# Tuning a minibinder against a transposase

The target is an IS200/IS605 family transposase from Bacteroidota: MSYVKIWVHIVWATKRRQRTLTAGVRRELISHIKHNARQKRIVLDCLNGHDDHLHALIRPQPEQSISKVVQLLKGESAHWANEQKTIPHKLEWAKGYFAISVSESGVKQIRAYIAKQEEHHQRKTFAQEYTEFIDRFGFVRIADEAGTPV

The starting binder has 94 residues: DDDDWQEVLFVFDVDDFTPEEVEDLARDLYNELRHEFSPDGLRFRIVAEEEDGDHFLYVFFARTPHFSNSSFARLFEAIIDFMEDYQDELEAAR

A model of the two together, with the target as the first chain:
Amino acid sequence: MSYVKIWVHIVWATKRRQRTLTAGVRRELISHIKHNARQKRIVLDCLNGHDDHLHALIRPQPEQSISKVVQLLKGESAHWANEQKTIPHKLEWAKGYFAISVSESGVKQIRAYIAKQEEHHQRKTFAQEYTEFIDRFGFVRIADEAGTPV
Amino acid sequence: DDDDWQEVLFVFDVDDFTPEEVEDLARDLYNELRHEFSPDGLRFRIVAEEEDGDHFLYVFFARTPHFSNSSFARLFEAIIDFMEDYQDELEAAR
Repeated sequence: MSYVKIWVHIVWATKRRQRTLTAGVRRELISHIKHNARQKRIVLDCLNGHDDHLHALIRPQPEQSISKVVQLLKGESAHWANEQKTIPHKLEWAKGYFAISVSESGVKQIRAYIAKQEEHHQRKTFAQEYTEFIDRFGFVRIADEAGTPV
Repeated sequence: DDDDWQEVLFVFDVDDFTPEEVEDLARDLYNELRHEFSPDGLRFRIVAEEEDGDHFLYVFFARTPHFSNSSFARLFEAIIDFMEDYQDELEAAR
């Protein structure tokens, strides 16, 4: 590859896994986060989720840290949602998020997995769903020093 | 292969924590994860970093072939619950 593409799968949840992301709320929120990403020149390939969590596939630019990208999207989304009259409950995210780097060969499968999040309506926690996903798609090697594993 | 490390990163924003509170959090989280998951073979590191004036706590997990899927599911739930409880307790003390 003549330049490095770094793909990252990000997962974050509502505070206490509250099921505040009902279908209508989730649709409005996802649309807003996608718009915000475009405004900030963040490559957000796909974004979907369920009642208590969101999955994002991002491709950060070389100058963008994963932590700052997620801060800009996740943090802003809660502020925006809480200003909307059409969203009746206060949205709070759990502190933190999970990140796994994605090989180029795995991007298509992760994209499909994220697109079908509404079809994963079983009584599974997001951790259980994510564990099953990890079993199917594998992982990257350990990063050397402190920082983002990519 | 014992050297096939798989790594998951958990990131926690600690901008609203003092340096002493970050140190306490990192120590308490380390002890919690070691206590709960050492029998399961969990390998992990905790690192504090600053990026452009913002502060983060990183938890790197290595998932080995011997760390089961059920243990990993427990890990996800445990770290989220720990961090939410820790934040709630810290805010209540202020």

The binder's first strand pairs with the target strand around Tyr97 to Ala99. Its second helix runs from the target's Phe126 to Ile134 helix toward a basic loop, Lys15 to Arg17. All structures and outcomes here are computed predictions, unverified by measurement.

Each mutant is compared with the reference, the best design so far. Substitutions are always in the binder, and the residues they touch are the target's.

## 1. Positions 7, 45 and 60

The substitutions are glutamate 7 to leucine, arginine 45 to leucine and phenylalanine 60 to asparagine. Glu7 grazes Ile100; the others have no steady partner.

What this mutant does to predicted binding is reduce it sharply. No reliable pose emerges, a result the old contacts do not explain.

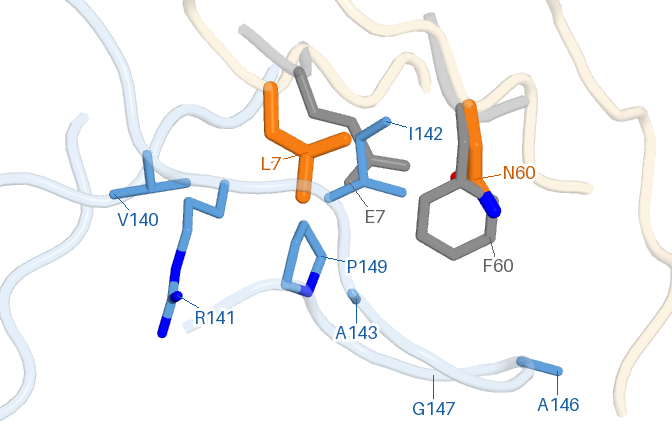
Leu7 and Asn60, overlaid on the reference pose near target Val140 to Pro149, with old side chains gray, new ones orange and target residues blue. These views use one predicted model apiece and draw its polar contacts as dashes; a bond that most other predictions lack is treated as absent in the text.

## 2. Positions 49, 51 and 88

This mutant changes glutamate 49 to tryptophan, glutamate 51 to serine and aspartate 88 to glutamine. Glu49 has no steady partner, Glu51 hydrogen-bonds to Ser65, and Asp88 forms salt bridges with Lys15 and Arg16.

Predicted recognition is far poorer than in the reference. Trp49 and Ser51 make no lasting contact, and Gln88 only hydrogen-bonds to Arg16. Lost polar pairings may contribute.

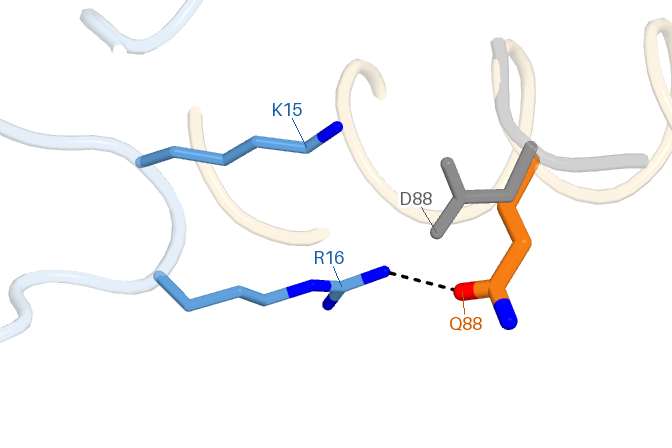
Aspartate 88 to glutamine, with target Lys15 and Arg16.

## 3. Positions 10, 77 and 85

Here phenylalanine 10 goes to aspartate, glutamate 77 to tyrosine and aspartate 85 to serine. Phe10 lies against Gly96 to Phe98, Glu77 touches Thr125 and Ala127, and Asp85 pairs with Arg16.

Modelled binding is much weaker, with no dependable pose. Burying a charge against the target's aromatic strand is a plausible cause.

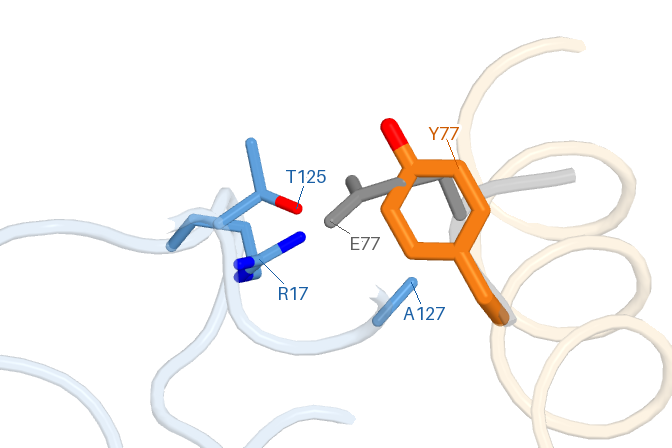
Glutamate 77 to tyrosine, with target Arg17, Thr125 and Ala127.

## 4. Positions 13 and 84

The substitutions are aspartate 13 to leucine and glutamate 84 to glutamine. Asp13 hydrogen-bonds to Gln71, while Glu84 rests against Lys15, Arg16 and Ala94.

Their predicted effect is to reduce binding greatly, leaving the pose uncertain. Both remove negative charge from a binder facing a basic surface, which may explain it.

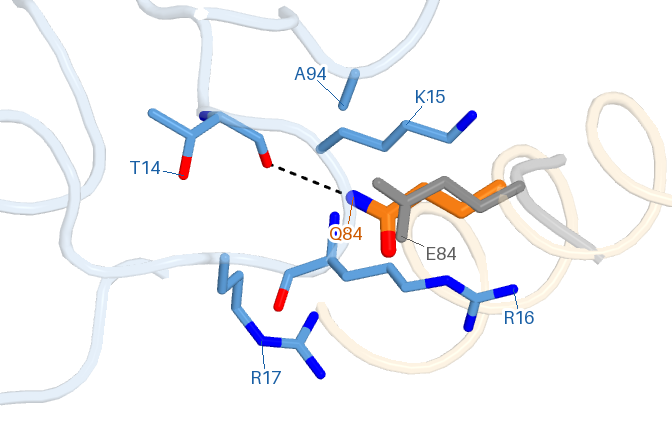
Glutamate 84 to glutamine, with target Thr14 to Arg17 and Ala94.

## 5. Positions 6, 61 and 77

This mutant takes glutamine 6 to tyrosine, phenylalanine 61 to glutamate and glutamate 77 to tyrosine. Gln6 touches Phe139, Phe61 brushes Phe98, and Glu77 meets Thr125 and Ala127.

Predicted recognition is poorer. Tyr6 and Glu61 lack steady partners, while Tyr77 reaches Arg17, Asp52, His53 and Phe126. The binder shifts and loses its polar links to target Ser65, Ser67 and Lys68, which may outweigh the gains.

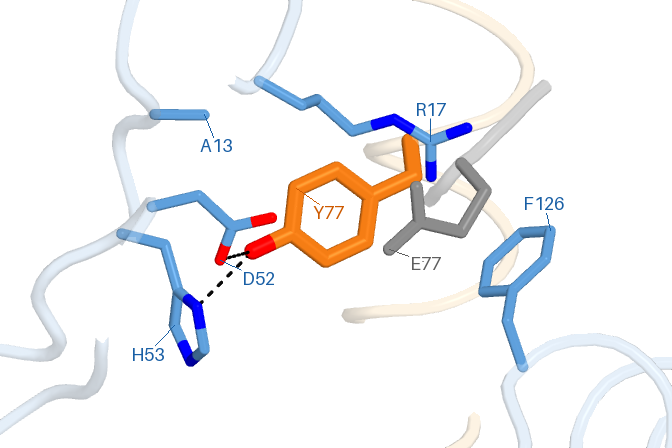
Glutamate 77 to tyrosine, the old binder overlaid on the new pose, with target Arg17, Asp52, His53 and Phe126.

## 6. Positions 5, 73 and 83

Here tryptophan 5 goes to glutamate, alanine 73 to threonine and methionine 83 to alanine. Only Ala73 touches the target, lightly, at Ala127 and Thr131.

Modelled binding is far stronger, and this mutant becomes the reference. Thr73 fits against Ala127 and Gln128 and hydrogen-bonds to Thr131, Ala83 grazes Lys95, and Glu5 stays free. The binder's Asp13 also gains a backbone hydrogen bond to Lys95. Threonine's methyl and hydroxyl seem suited to this partly polar spot, although its contribution is not isolated.

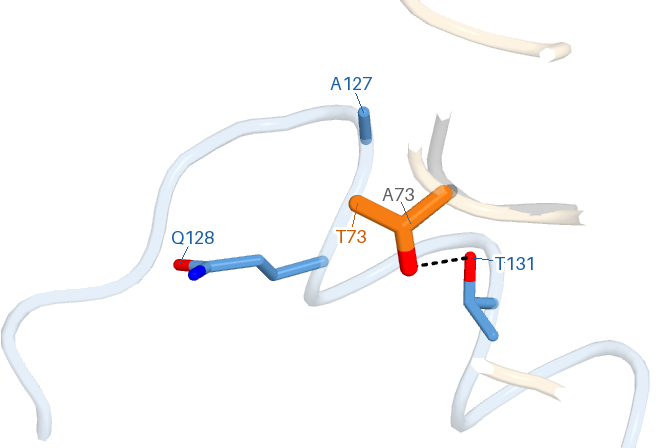
Alanine 73 to threonine, with target Ala127, Gln128 and Thr131.

## 7. Positions 6 and 85

The substitutions are glutamine 6 to tyrosine and aspartate 85 to tryptophan. Gln6 now hydrogen-bonds to Ser101 and touches Gly138; Asp85 pairs with Arg16.

What they do to predicted binding is reduce it severely. Tyr6 only skims Gly138, Phe139 and Ile142, and Trp85 finds no partner. The rings apparently offer little in exchange for the polar contacts.

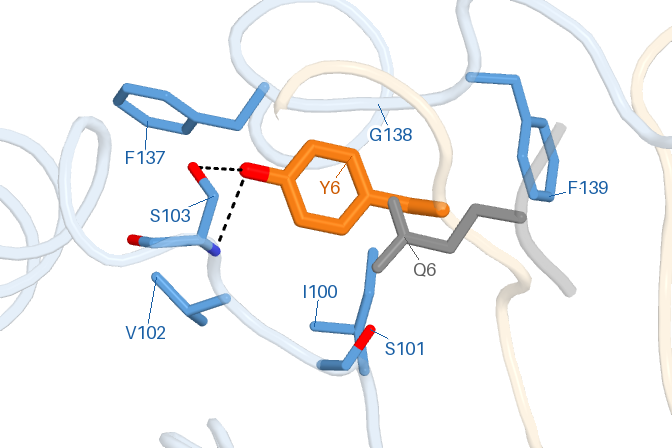
Glutamine 6 to tyrosine, with target Ser101, Gly138 and Phe139.

## 8. Positions 69 and 77

This mutant changes asparagine 69 to serine and glutamate 77 to aspartate. Asn69 lies against Thr131 and Asp135, and Glu77 against Ala127.

Predicted recognition is far poorer, even though Ser69 hydrogen-bonds to Asp135 and Asp77 forms a salt bridge with Arg17. The shorter side chains give up packing along the target helix, which may matter more.

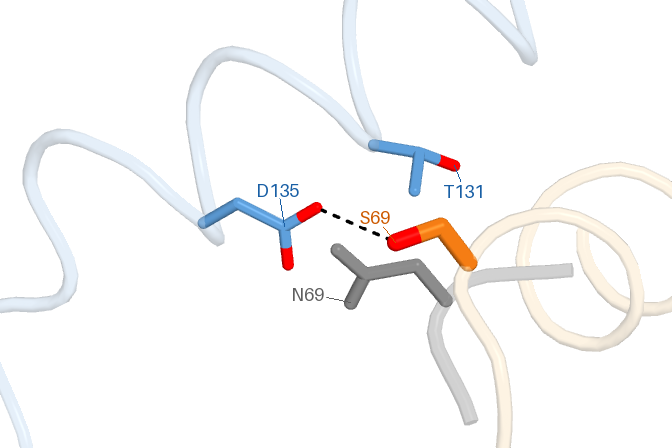
Asparagine 69 to serine, with target Thr131 and Asp135.

## 9. Positions 73, 76 and 79

Here threonine 73 goes to glutamine, phenylalanine 76 to isoleucine and isoleucine 79 to tryptophan. Thr73 hydrogen-bonds to Thr131, Phe76 sits among Phe98, Ala127, Tyr130, Thr131 and Ile134, and Ile79 touches Phe98.

Modelled binding is much weaker, without a credible pose. The larger residues at 73 and 79 may crowd the interface.

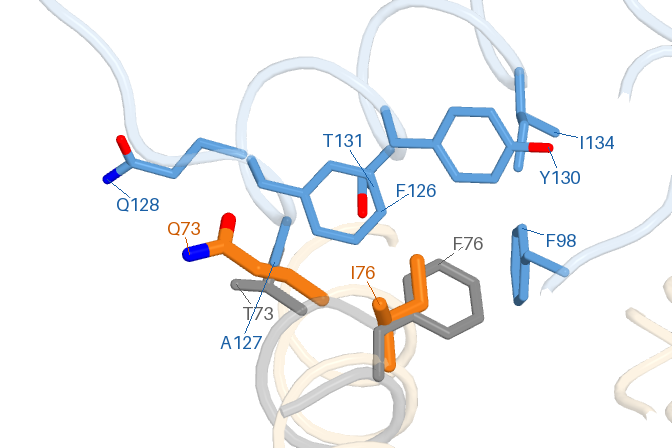
Threonine 73 to glutamine and phenylalanine 76 to isoleucine, with target Phe98, Tyr130 and Thr131.

## 10. Positions 10 and 12

The substitutions are phenylalanine 10 to tyrosine and phenylalanine 12 to serine. Phe10 covers Gly96 to Phe98, and Phe12 grazes Lys95 and Gly96.

Their predicted effect is a large drop in binding. Ser12 still grazes the same residues, but Tyr10 loses Tyr97, and the binder's Asp13 loses its backbone bond to Lys95. Added polarity may unsettle the strand pairing.

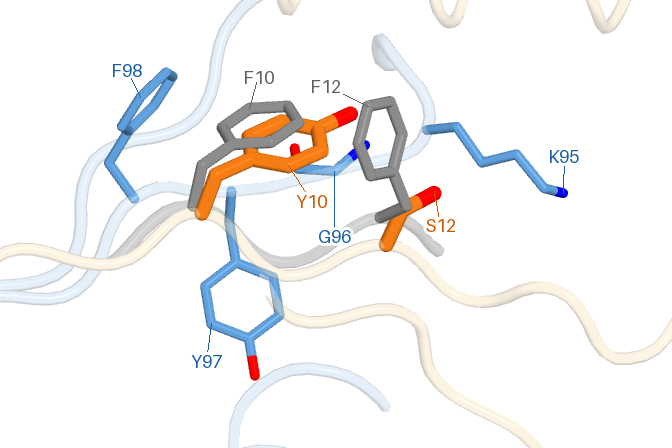
Phenylalanine 10 to tyrosine and phenylalanine 12 to serine, with target Lys95 to Phe98.

## 11. Positions 16 and 81

This mutant takes aspartate 16 to tyrosine and aspartate 81 to glutamine. Asp16 forms a salt bridge with Lys95, as Asp81 does with Arg16 and Arg17.

Predicted recognition is far poorer. Tyr16 hydrogen-bonds to Lys95, while Gln81 merely brushes Arg16. Neutral groups probably replace these charge pairs poorly.

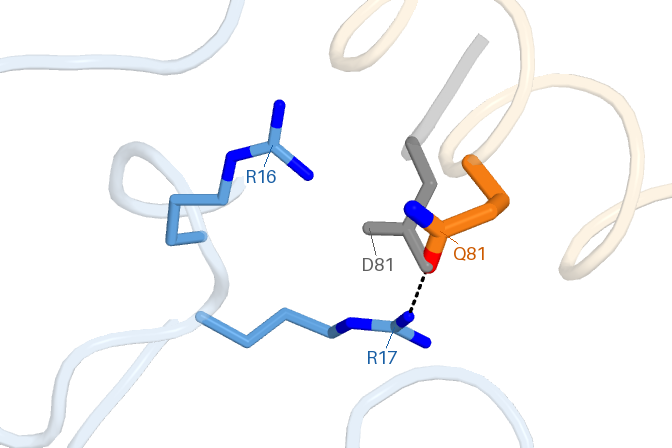
Aspartate 81 to glutamine, with target Arg16 and Arg17.

## 12. Positions 16, 69 and 84

Here aspartate 16 goes to glutamate, asparagine 69 to tyrosine and glutamate 84 to tryptophan. Asp16 pairs with Lys95, Asn69 touches Thr131 and Asp135, and Glu84 now forms a salt bridge with Arg16.

Modelled binding is far weaker, and no pose is convincing. Extra bulk and the lost charge at 84 are both suspects.

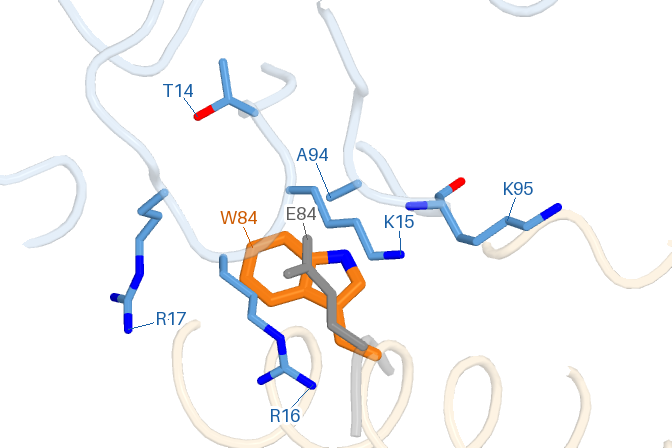
Glutamate 84 to tryptophan, with target Thr14 to Arg17, Ala94 and Lys95.

## 13. Positions 54 and 85

The substitutions are aspartate 54 to glycine and aspartate 85 to asparagine. The aspartates form salt bridges with Lys68 and Arg16, respectively.

What this mutant does to predicted binding is essentially nothing, so the reference stands. Gly54 hardly reaches Lys68, while Asn85 hydrogen-bonds to Arg16. These particular charges appear dispensable.

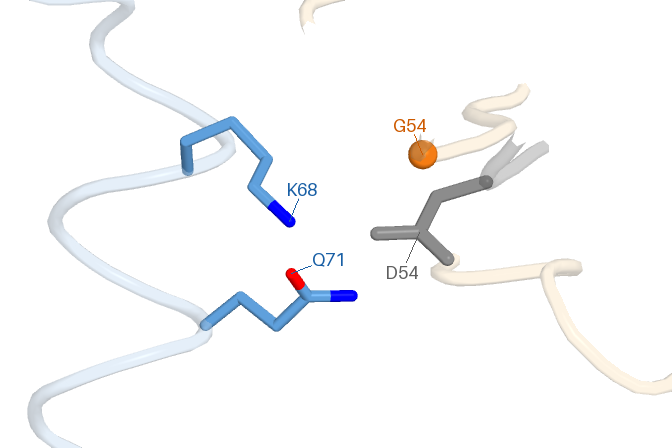
Aspartate 54 to glycine, with target Lys68 and Gln71.

## 14. Positions 58 and 84

This mutant changes tyrosine 58 to phenylalanine and glutamate 84 to arginine. Tyr58 hydrogen-bonds to Ser67, and Glu84 engages Lys15, Arg16 and Ala94.

Predicted recognition is much poorer, with no trustworthy pose. The basic loop would likely repel arginine, though the missing hydroxyl could also count.

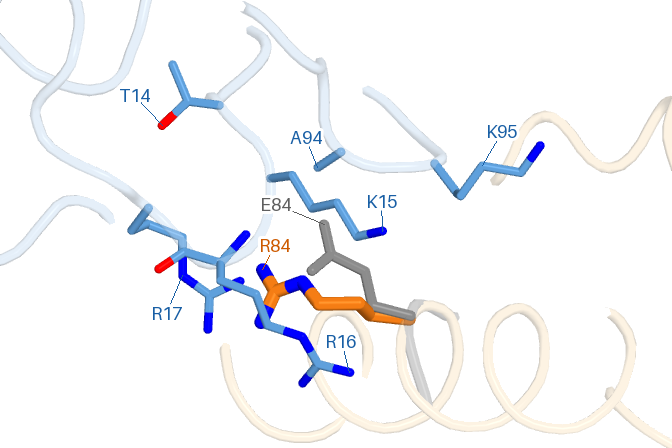
Glutamate 84 to arginine, overlaid on the reference pose, with target Lys15, Arg16, Arg17 and Lys95.

## 15. Positions 9, 31 and 76

Here leucine 9 goes to alanine, asparagine 31 to arginine and phenylalanine 76 to isoleucine. Leu9 meets Ala99 through packing and backbone hydrogen bonding, Asn31 has no steady partner, and Phe76 occupies the patch around Phe98 and Tyr130.

Modelled binding is on par with the reference, which stays. Ala9 keeps the backbone bond, Arg31 remains free, and Ile76 contacts Phe98, Phe126, Ala127 and Tyr130. This suggests that isoleucine was not the main problem in mutant 9.

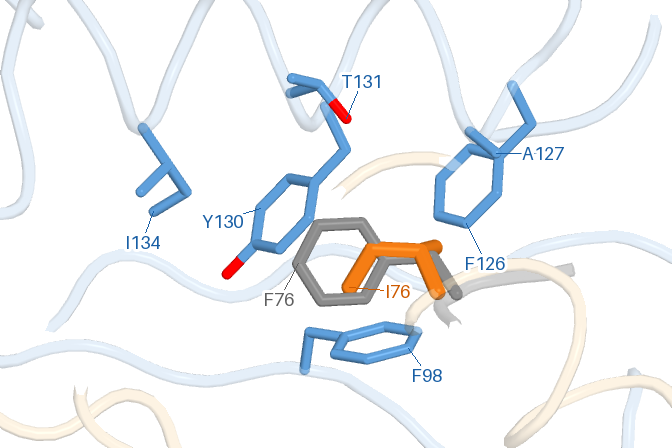
Phenylalanine 76 to isoleucine, with target Phe98, Phe126 and Tyr130.

## 16. Positions 72 and 84

The substitutions are phenylalanine 72 to leucine and glutamate 84 to aspartate. Phe72 touches Phe139, and Glu84 engages Lys15, Arg16 and Ala94.

Their predicted effect is to improve binding, making this mutant the reference. Leu72 nestles against Thr131, Ile134 and Phe139, and Asp84 moves to Lys95, hydrogen-bonding to its backbone. Smaller side chains that keep their chemistry may seat the helix better; either could be responsible.

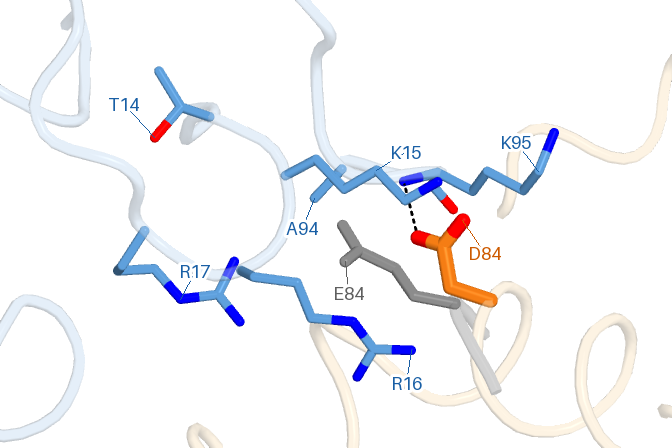
Glutamate 84 to aspartate, with target Arg16, Ala94 and Lys95.

## 17. Positions 9 and 76

This mutant takes leucine 9 to alanine and phenylalanine 76 to isoleucine. Leu9 pairs with Ala99, and Phe76 spans the patch from Phe98 to Ile134.

Predicted recognition about equals that of the reference, which is retained. Ala9 preserves the backbone bond, and Ile76 trades Ile134 for Phe126. Position 76 apparently needs no aromatic ring.

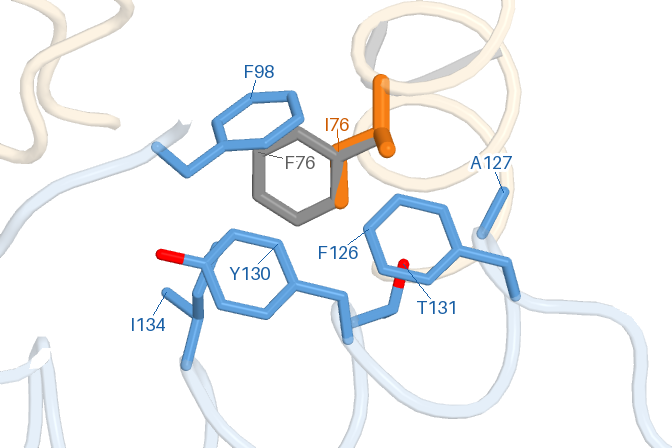
Phenylalanine 76 to isoleucine, with target Phe98, Phe126 and Ile134.

## What the target wants

The best design is mutant 16, predicted to bind far better than the start. It carries Glu5, Leu72, Thr73, Ala83 and Asp84: DDDDEQEVLFVFDVDDFTPEEVEDLARDLYNELRHEFSPDGLRFRIVAEEEDGDHFLYVFFARTPHFSNSSLTRLFEAIIDFADDYQDELEAAR

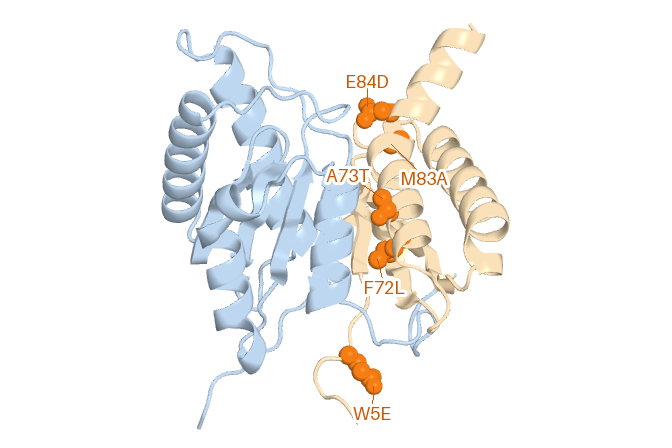
The final complex, target pale blue and binder pale orange, with side chains that differ from the start as orange spheres.

Because substitutions came in groups, preferences at single positions are inferences. The predictions favor backbone pairing of binder residues 9, 11 and 13 with target Ala99, Tyr97 and Lys95, with phenylalanine kept at 10. Against the target's Phe98, Tyr130, Ile134 and Phe139, they favor hydrophobic side chains at binder positions 8, 72, 76, 79 and 80, with leucine at 72 and phenylalanine or isoleucine at 76. Threonine at 73 suits target Thr131.

Near the target's Arg16, Arg17 and Lys95, they favor acidic binder residues at 13, 16, 81, 84 and 88, while the charges at 54 and 85 look optional. They disfavor polar residues at binder position 10, a neutral or positive residue at 84, and bulky aromatics at 6, 69, 77 and 79.